# A nanobody against a SCO family protein from Bacteroidota

Target, a SCO family protein: MKKTIIAVFILLFSLQSCKENKKDTAVTKKEITDLSIYNLPSKWTTQNGNDIELKSLRGNVLVMVMIYTSCKAACPRLVADMRDIEAKLNKNTKKNVKLILVSIDPKTDTPERLKTFAIANKMNQEPWLFLRSSEENTREFAAVLAVNYKQISPVDFSHSNIISVFNPEGELVFQQEGLGVNNEKTIETINKEAEKI

Starting nanobody, numbered sequentially along the chain: QVQLVESGGGVVQPGRSLRLSCAASGFTGLLLSMGWYRQAPGKQRELVARIYVISGETNYADSVKGRFTISRDNSKNTMYLQMNSLKPEDTAVYYCAAIILYRGRERQNYWGQGTQVTVSS

Here is the predicted structure of the unmutated complex.
């Protein structure tokens, strides 16, 4: 019995080695498409102080919104929309989804401030993620999403209220605009893309 | 409403050049790619050249590599195809195409009406 288990495990490992050669080729052939945000070289810092490249999120459906923690008007409604989306995902879909809040005000929104915001909004666990970067990387990312923003006072910004859905390969497949809108099409899109995983 | 307006088609002799233009307008979404396709009589429509907005990458059909160049005007949603060393087999209707994401909708392909290119002696 033990020898038979070892033989089966060795065979699976041998298949893994063949797949590894094909996997190395497949990983190369499954390169990021030219429509993917994973072509962006920018690095981002999480609410936990960890630095990541966007490529590390590949294989998940991404649901992103740009916010700033000092926002007292639009951002509470965007947070509510994001939480409504999370609550309406089934358990199987949710494990393949990241719900991401990206700061437009990186000088104020330190990792620690994003963490405090996450805790205050009950977003301090999977599938939630908070990201910040340099002002330059933030403007590049906002341009990719067609999110306009402008600082209008020391503490406030005018910005687009857009929730964006990316497929597992990082291609933008849907955008919802507005506050307190019906999230059905966004949720439907997330479920559709998650089924392809 | 999205409009893709092609121009620059015509009749030329082999070895000559043409420059096609495509102006994209009438949308409030995100332009993801633009490209040129062509269809000769009795043949399927085929990709000629494509440019991607996010990556900046360009792709060409093997039959046109080294002869055709796609480019995009950074200040406008206008795309060009410079066609050098034209051959009779380049004769086709050339279509501008774009991938656009409208808010509240799935991304979609849009097509122009086409412009005729004829290469004959």

Every structure and outcome here was computed, so "better" and "poorer" refer to predicted interfaces and not to measured affinities.

## CDR3, CDR1 and the target strand

In round 1, Asn109Asp made the nanobody a better predicted binder and became the baseline. This CDR3 position had no persistent contact with the target as either asparagine or aspartate. The change added a negative charge with almost no difference in shape, but the contacts did not explain why that helped.

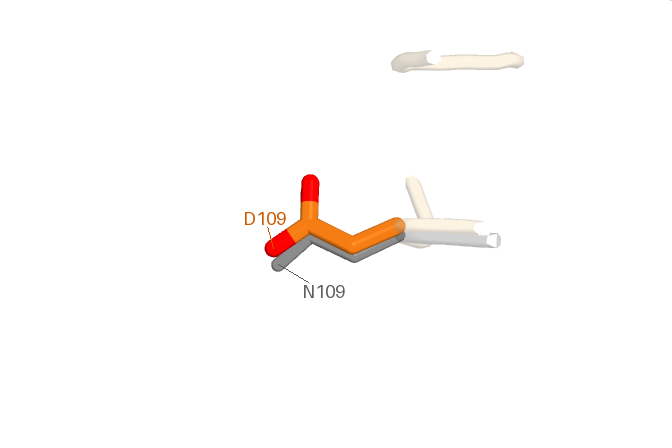
Asn109Asp, with the old side chain in gray and the new one in orange; target residues, blue in close-ups, are too distant to be drawn here. In every panel, a dashed line is a polar contact in that particular model; the description keeps to bonds found in a majority of the models.

Round 2 tried Leu101Trp, also in CDR3, and gave a far poorer predicted binder. The leucine had rested against target Leu172, Val173, Phe174 and Gln175, a largely hydrophobic stretch where a loop runs into a strand. With tryptophan, the nanobody could not be placed reliably on the target. An indole is hydrophobic enough for such a surface, so its bulk and rigid shape were the likelier problem. Leucine stayed.

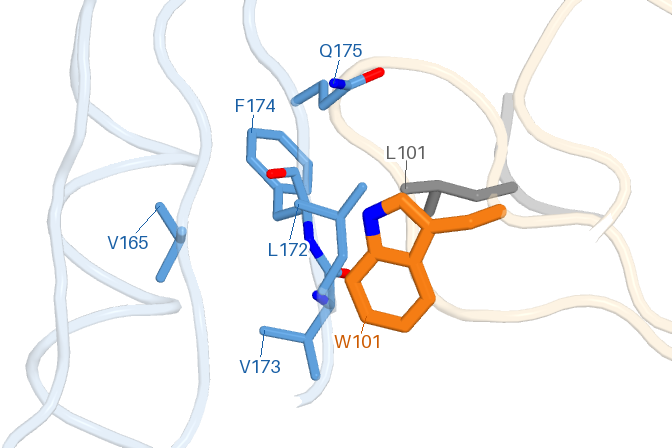
Leu101Trp laid onto the earlier design's pose, with target Val165, Leu172, Val173, Phe174 and Gln175.

With Leu30Val in CDR1, round 3 produced a far better predicted binder. Leucine had only grazed target Val144, Ala146, Leu172 and Gln175, whereas valine settled against target Leu145 and Leu172. Over in CDR3, the nanobody's Arg107 also gained a hydrogen bond to the backbone of target Leu172. The shorter, beta-branched side chain probably fitted this hydrophobic patch more neatly and may have let the neighboring loop seat better. Val30 joined Asp109 in the baseline.

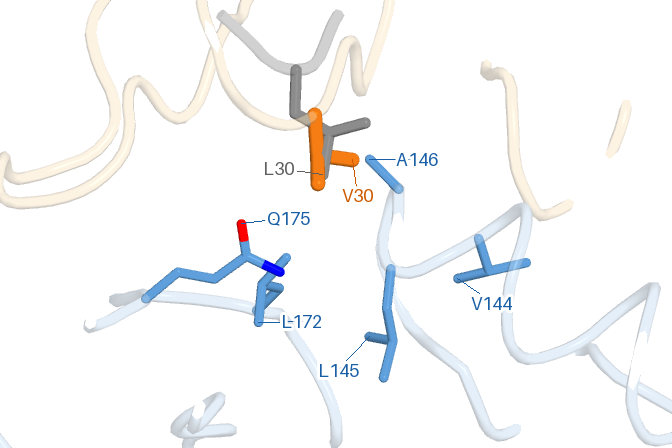
Leu30Val beside target Val144, Leu145, Ala146, Leu172 and Gln175.

## Polar and nonpolar contacts of CDR2 and CDR3

Arg107Met, in round 4, was a far poorer predicted binder and was not kept. Besides its new backbone contact, the arginine had lain against target Glu171 and formed a salt bridge with it. Methionine is also long and flexible, but its side chain has no charge and donates no hydrogen bonds. No dependable model of the complex emerged, which suggested that a long nonpolar chain could not stand in for the guanidinium group.

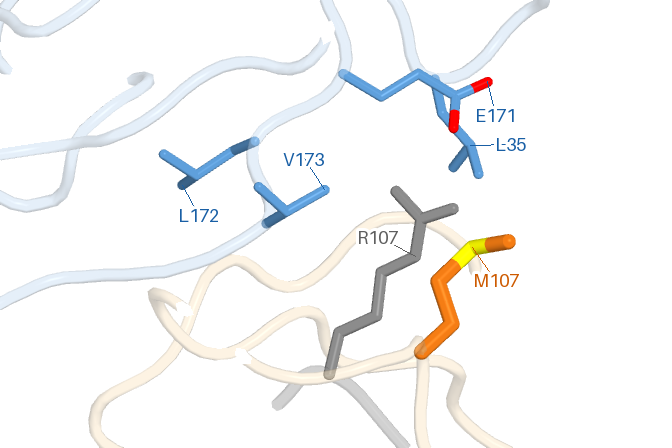
Arg107Met superimposed on the earlier design's pose, near target Leu35, Glu171, Leu172 and Val173.

Round 5 moved to CDR2 with Ile54Thr, and the result was a much poorer predicted binder. In the starting design, Ile54 had leaned on target Val144, and in the current baseline it also reached target Ser36, Ile37 and Leu40. Threonine retains the beta branch but is shorter and would bring a hydroxyl into these mostly nonpolar surroundings. Either difference could have mattered, though the variant's position on the target was too uncertain to tell. The baseline kept isoleucine.

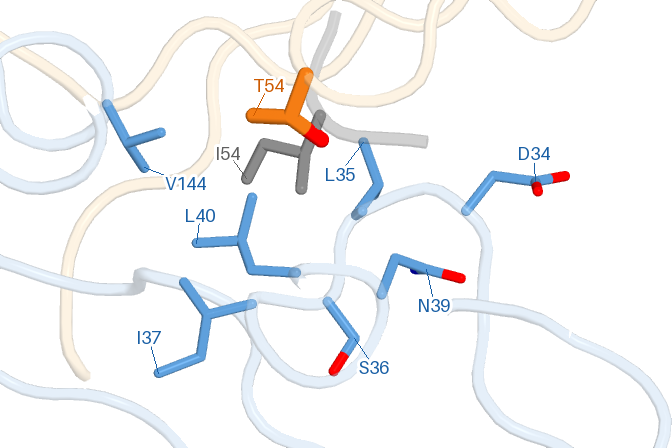
Ile54Thr laid onto the earlier design's pose, among target residues including Ser36, Ile37, Leu40 and Val144.

Leu101Asp followed in round 6 and made a far poorer predicted binder. Where leucine had covered the target from Leu172 to Gln175, aspartate yielded no trustworthy bound arrangement. A carboxylate in that spot would have to shed water with no positive partner among those residues, and it offers much less nonpolar surface. That probably accounted for the loss, and the change was dropped.

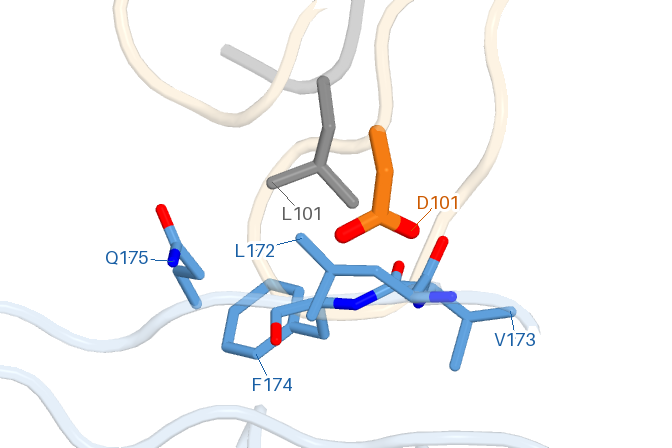
Leu101Asp overlaid on the earlier design's pose, with target Leu172, Val173, Phe174 and Gln175.

In round 7, Ser55Trp in CDR2 left the nanobody a far poorer predicted binder. Serine had hydrogen-bonded to target Asp34 while sitting close against that residue and target Asn39. Tryptophan removed the hydroxyl and put the largest side chain where one of the smallest had been, and the complex could no longer be modelled with confidence. Crowding, the missing hydrogen bond or both may have been responsible. Serine was retained.

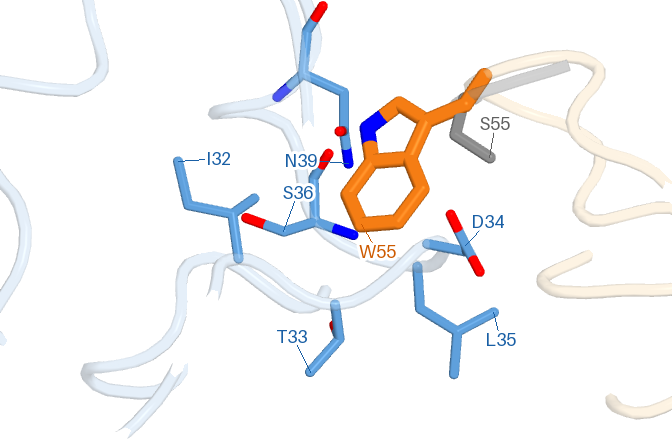
Ser55Trp laid onto the earlier design's pose, with target Ile32, Thr33, Asp34, Leu35, Ser36 and Asn39.

## CDR3 along target Glu171 to Gln175

Round 8 tested Leu101Met, which proved a far poorer predicted binder despite the mild chemical difference. Methionine still lay against target Leu172, Val173 and Phe174, but the contact that leucine had made with target Gln175 was gone. Hydrophobicity alone therefore seemed insufficient here. An unbranched, flexible chain may fit the surface less well and cost more to hold in place, although the visible difference was modest for so large a drop. The baseline was unchanged.

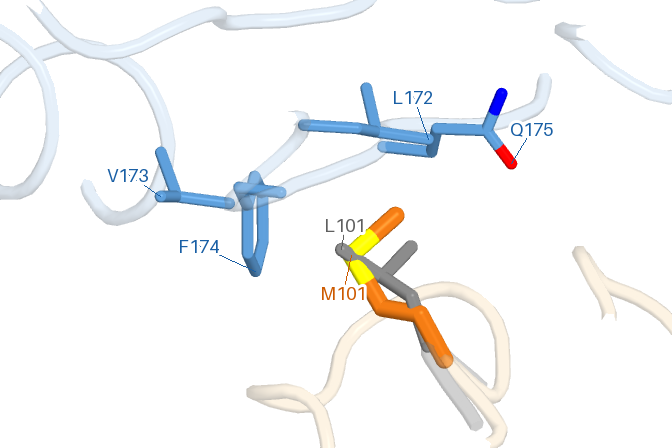
Leu101Met with target Leu172, Val173, Phe174 and Gln175.

Arg107Trp, the change in round 9, also gave a much poorer predicted binder and was set aside. The variant had no convincing placement, so its contacts could not be read. Tryptophan offers a broad surface and a hydrogen-bond donor, but it cannot replace arginine's salt bridge with target Glu171, and its rigid ring might not reach the backbone of target Leu172. Together with the methionine result, this pointed to a need for arginine's charged tip more than for bulk.

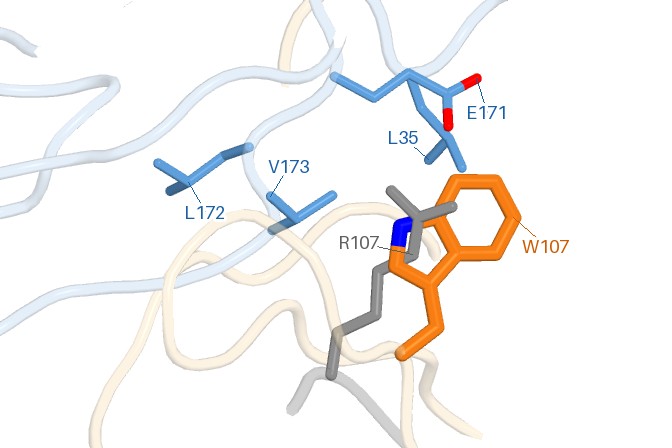
Arg107Trp superimposed on the earlier design's pose, with target Leu35, Glu171, Leu172 and Val173.

## The CDR2 aromatic and the margins of the interface

After Tyr52Phe in round 10, the nanobody was about as good a predicted binder as the baseline. Both rings at this CDR2 position rested on target Asp34 and Leu35. Removing the hydroxyl left those contacts intact, so the ring itself appeared to supply what mattered. With no clear gain, tyrosine remained.

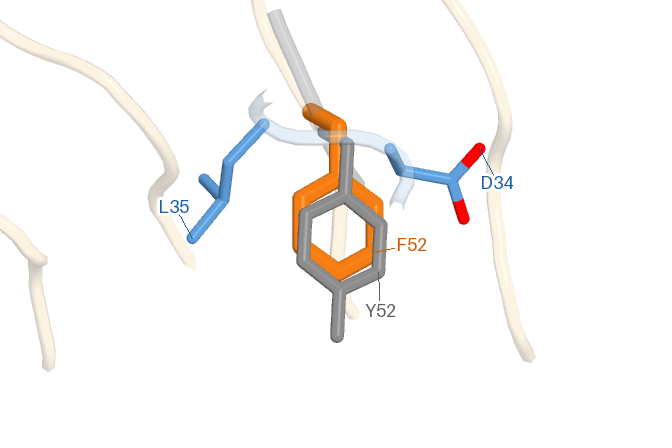
Tyr52Phe next to target Asp34 and Leu35.

Round 11 introduced Gly29Ala in CDR1, making neither a better nor a poorer predicted binder. Glycine had brushed target Ala146 and Gln175, and alanine made only a glancing contact with target Ala146. There seemed to be room for a methyl group but little for it to do, and it was not carried forward.

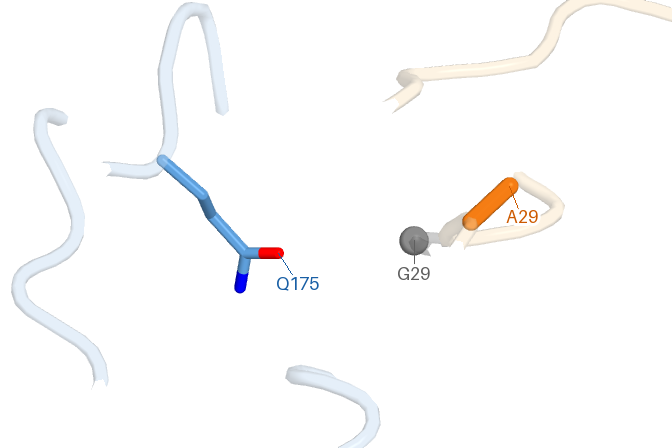
Gly29Ala near target Gln175.

Arg105Leu in CDR3 made the round 12 variant a far poorer predicted binder. Arginine and leucine alike only skimmed target Val173 and Phe174, so the local contacts did not explain the result. The visible loss was in CDR2, where the nanobody's Ser55 no longer hydrogen-bonded to target Asp34. The change may have altered the shape of CDR3 or the balance of charge enough to shift the whole nanobody. Arg105 stayed in the baseline.

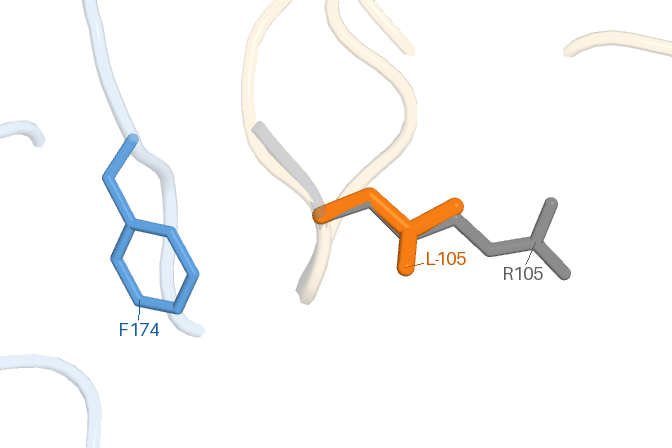
Arg105Leu near target Phe174.

## The hydrophobic patches and the strand backbone

In round 13, Ile54Gln yielded a far poorer predicted binder and was discarded. Isoleucine had nestled among target Ser36, Ile37, Leu40 and Val144, whereas the glutamine variant found no well-defined place on the target. Glutamine is longer than threonine and lacks its beta branch, yet both fared badly. The simplest reading was that both traded hydrophobic surface for a polar group that this patch could not satisfy.

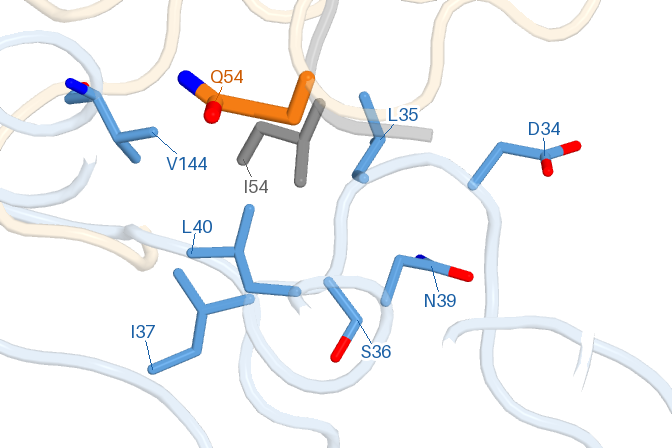
Ile54Gln overlaid on the earlier design's pose, among target residues including Ser36, Ile37, Leu40 and Val144.

Leu101Val, in round 14, was a better predicted binder and became the baseline. Although a carbon smaller, valine preserved leucine's contacts with target Leu172, Val173, Phe174 and Gln175. The nanobody's Arg107 now also lay against target Val173 and formed a main-chain hydrogen bond with that residue's backbone. A compact, branched side chain at position 101 may have let CDR3 draw closer to the strand. That reading also fitted the poor results with bulky tryptophan, charged aspartate and long, flexible methionine.

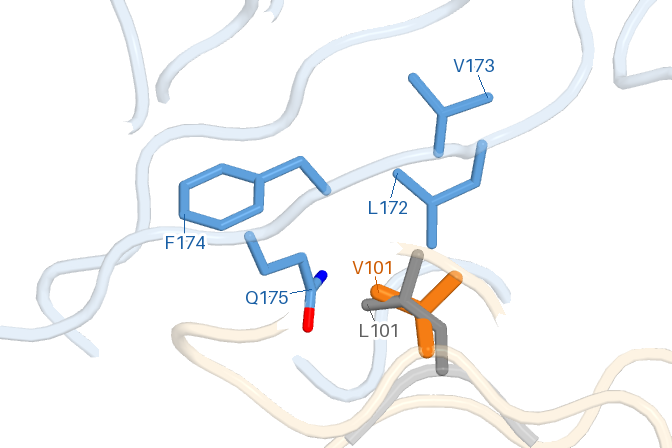
Leu101Val with target Leu172, Val173, Phe174 and Gln175.

Round 15 applied Arg107Ser to this baseline and gave a far poorer predicted binder, so arginine was kept. Serine preserved the backbone pairing with target Val173, which needs no particular side chain. However, it lost the salt bridge to target Glu171 and the packing against target Glu171 and Val173. Elsewhere, the nanobody's Ile99 came away from target Leu35, and a new hydrogen bond from its Ser55 to the backbone of target Asp34 did not make up the difference. Every replacement tried at position 107 had removed the positive charge, making the salt bridge the most plausible common factor.

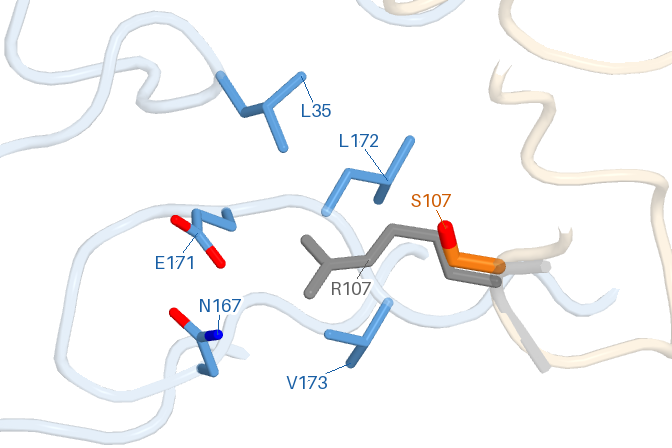
Arg107Ser with target Leu35, Asn167, Glu171, Leu172 and Val173.

## The interface as a whole

The best design came from round 14 and carried Leu30Val + Leu101Val + Asn109Asp. It was a far better predicted binder than the starting nanobody, and its interface was modelled with confidence.

Final nanobody: QVQLVESGGGVVQPGRSLRLSCAASGFTGVLLSMGWYRQAPGKQRELVARIYVISGETNYADSVKGRFTISRDNSKNTMYLQMNSLKPEDTAVYYCAAIIVYRGRERQDYWGQGTQVTVSS

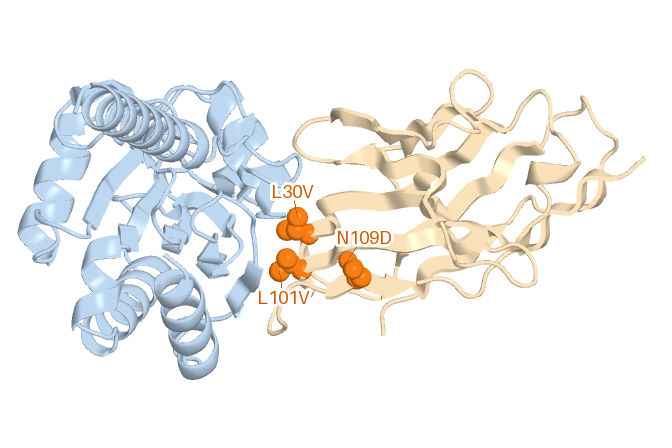
The whole final complex, with the target in pale blue, the nanobody in pale orange and the side chains that differ from the start as orange spheres.

For this target, the predictions favored branched aliphatic side chains at the hydrophobic contacts. The nanobody's Val30 met target Leu145 and Leu172, its Val101 lay along target Leu172 to Gln175, and its Ile54 covered the patch around target Ile37, Leu40 and Val144. Valine was preferred to leucine at both 30 and 101. Against target Asp34 and Leu35, either tyrosine or phenylalanine served at position 52, while the small, hydrogen-bonding Ser55 suited target Asp34.

They also favored a CDR3 that paired with the target strand and matched the surrounding charges, with arginine at 107 facing target Glu171. The nanobody's Arg103 formed a salt bridge with target Glu177, its Glu106 formed one with target Lys192, and its Gly104 bonded backbone to backbone with target Gln175, although these positions were never varied. Asp109 and Arg105 were preferred in the nanobody for reasons their own contacts did not reveal.

On these predictions, a binder should avoid polar replacements at 54, a bulky ring at 55, a large, charged or long unbranched side chain at 101, leucine at 105, and loss of the positive charge at 107.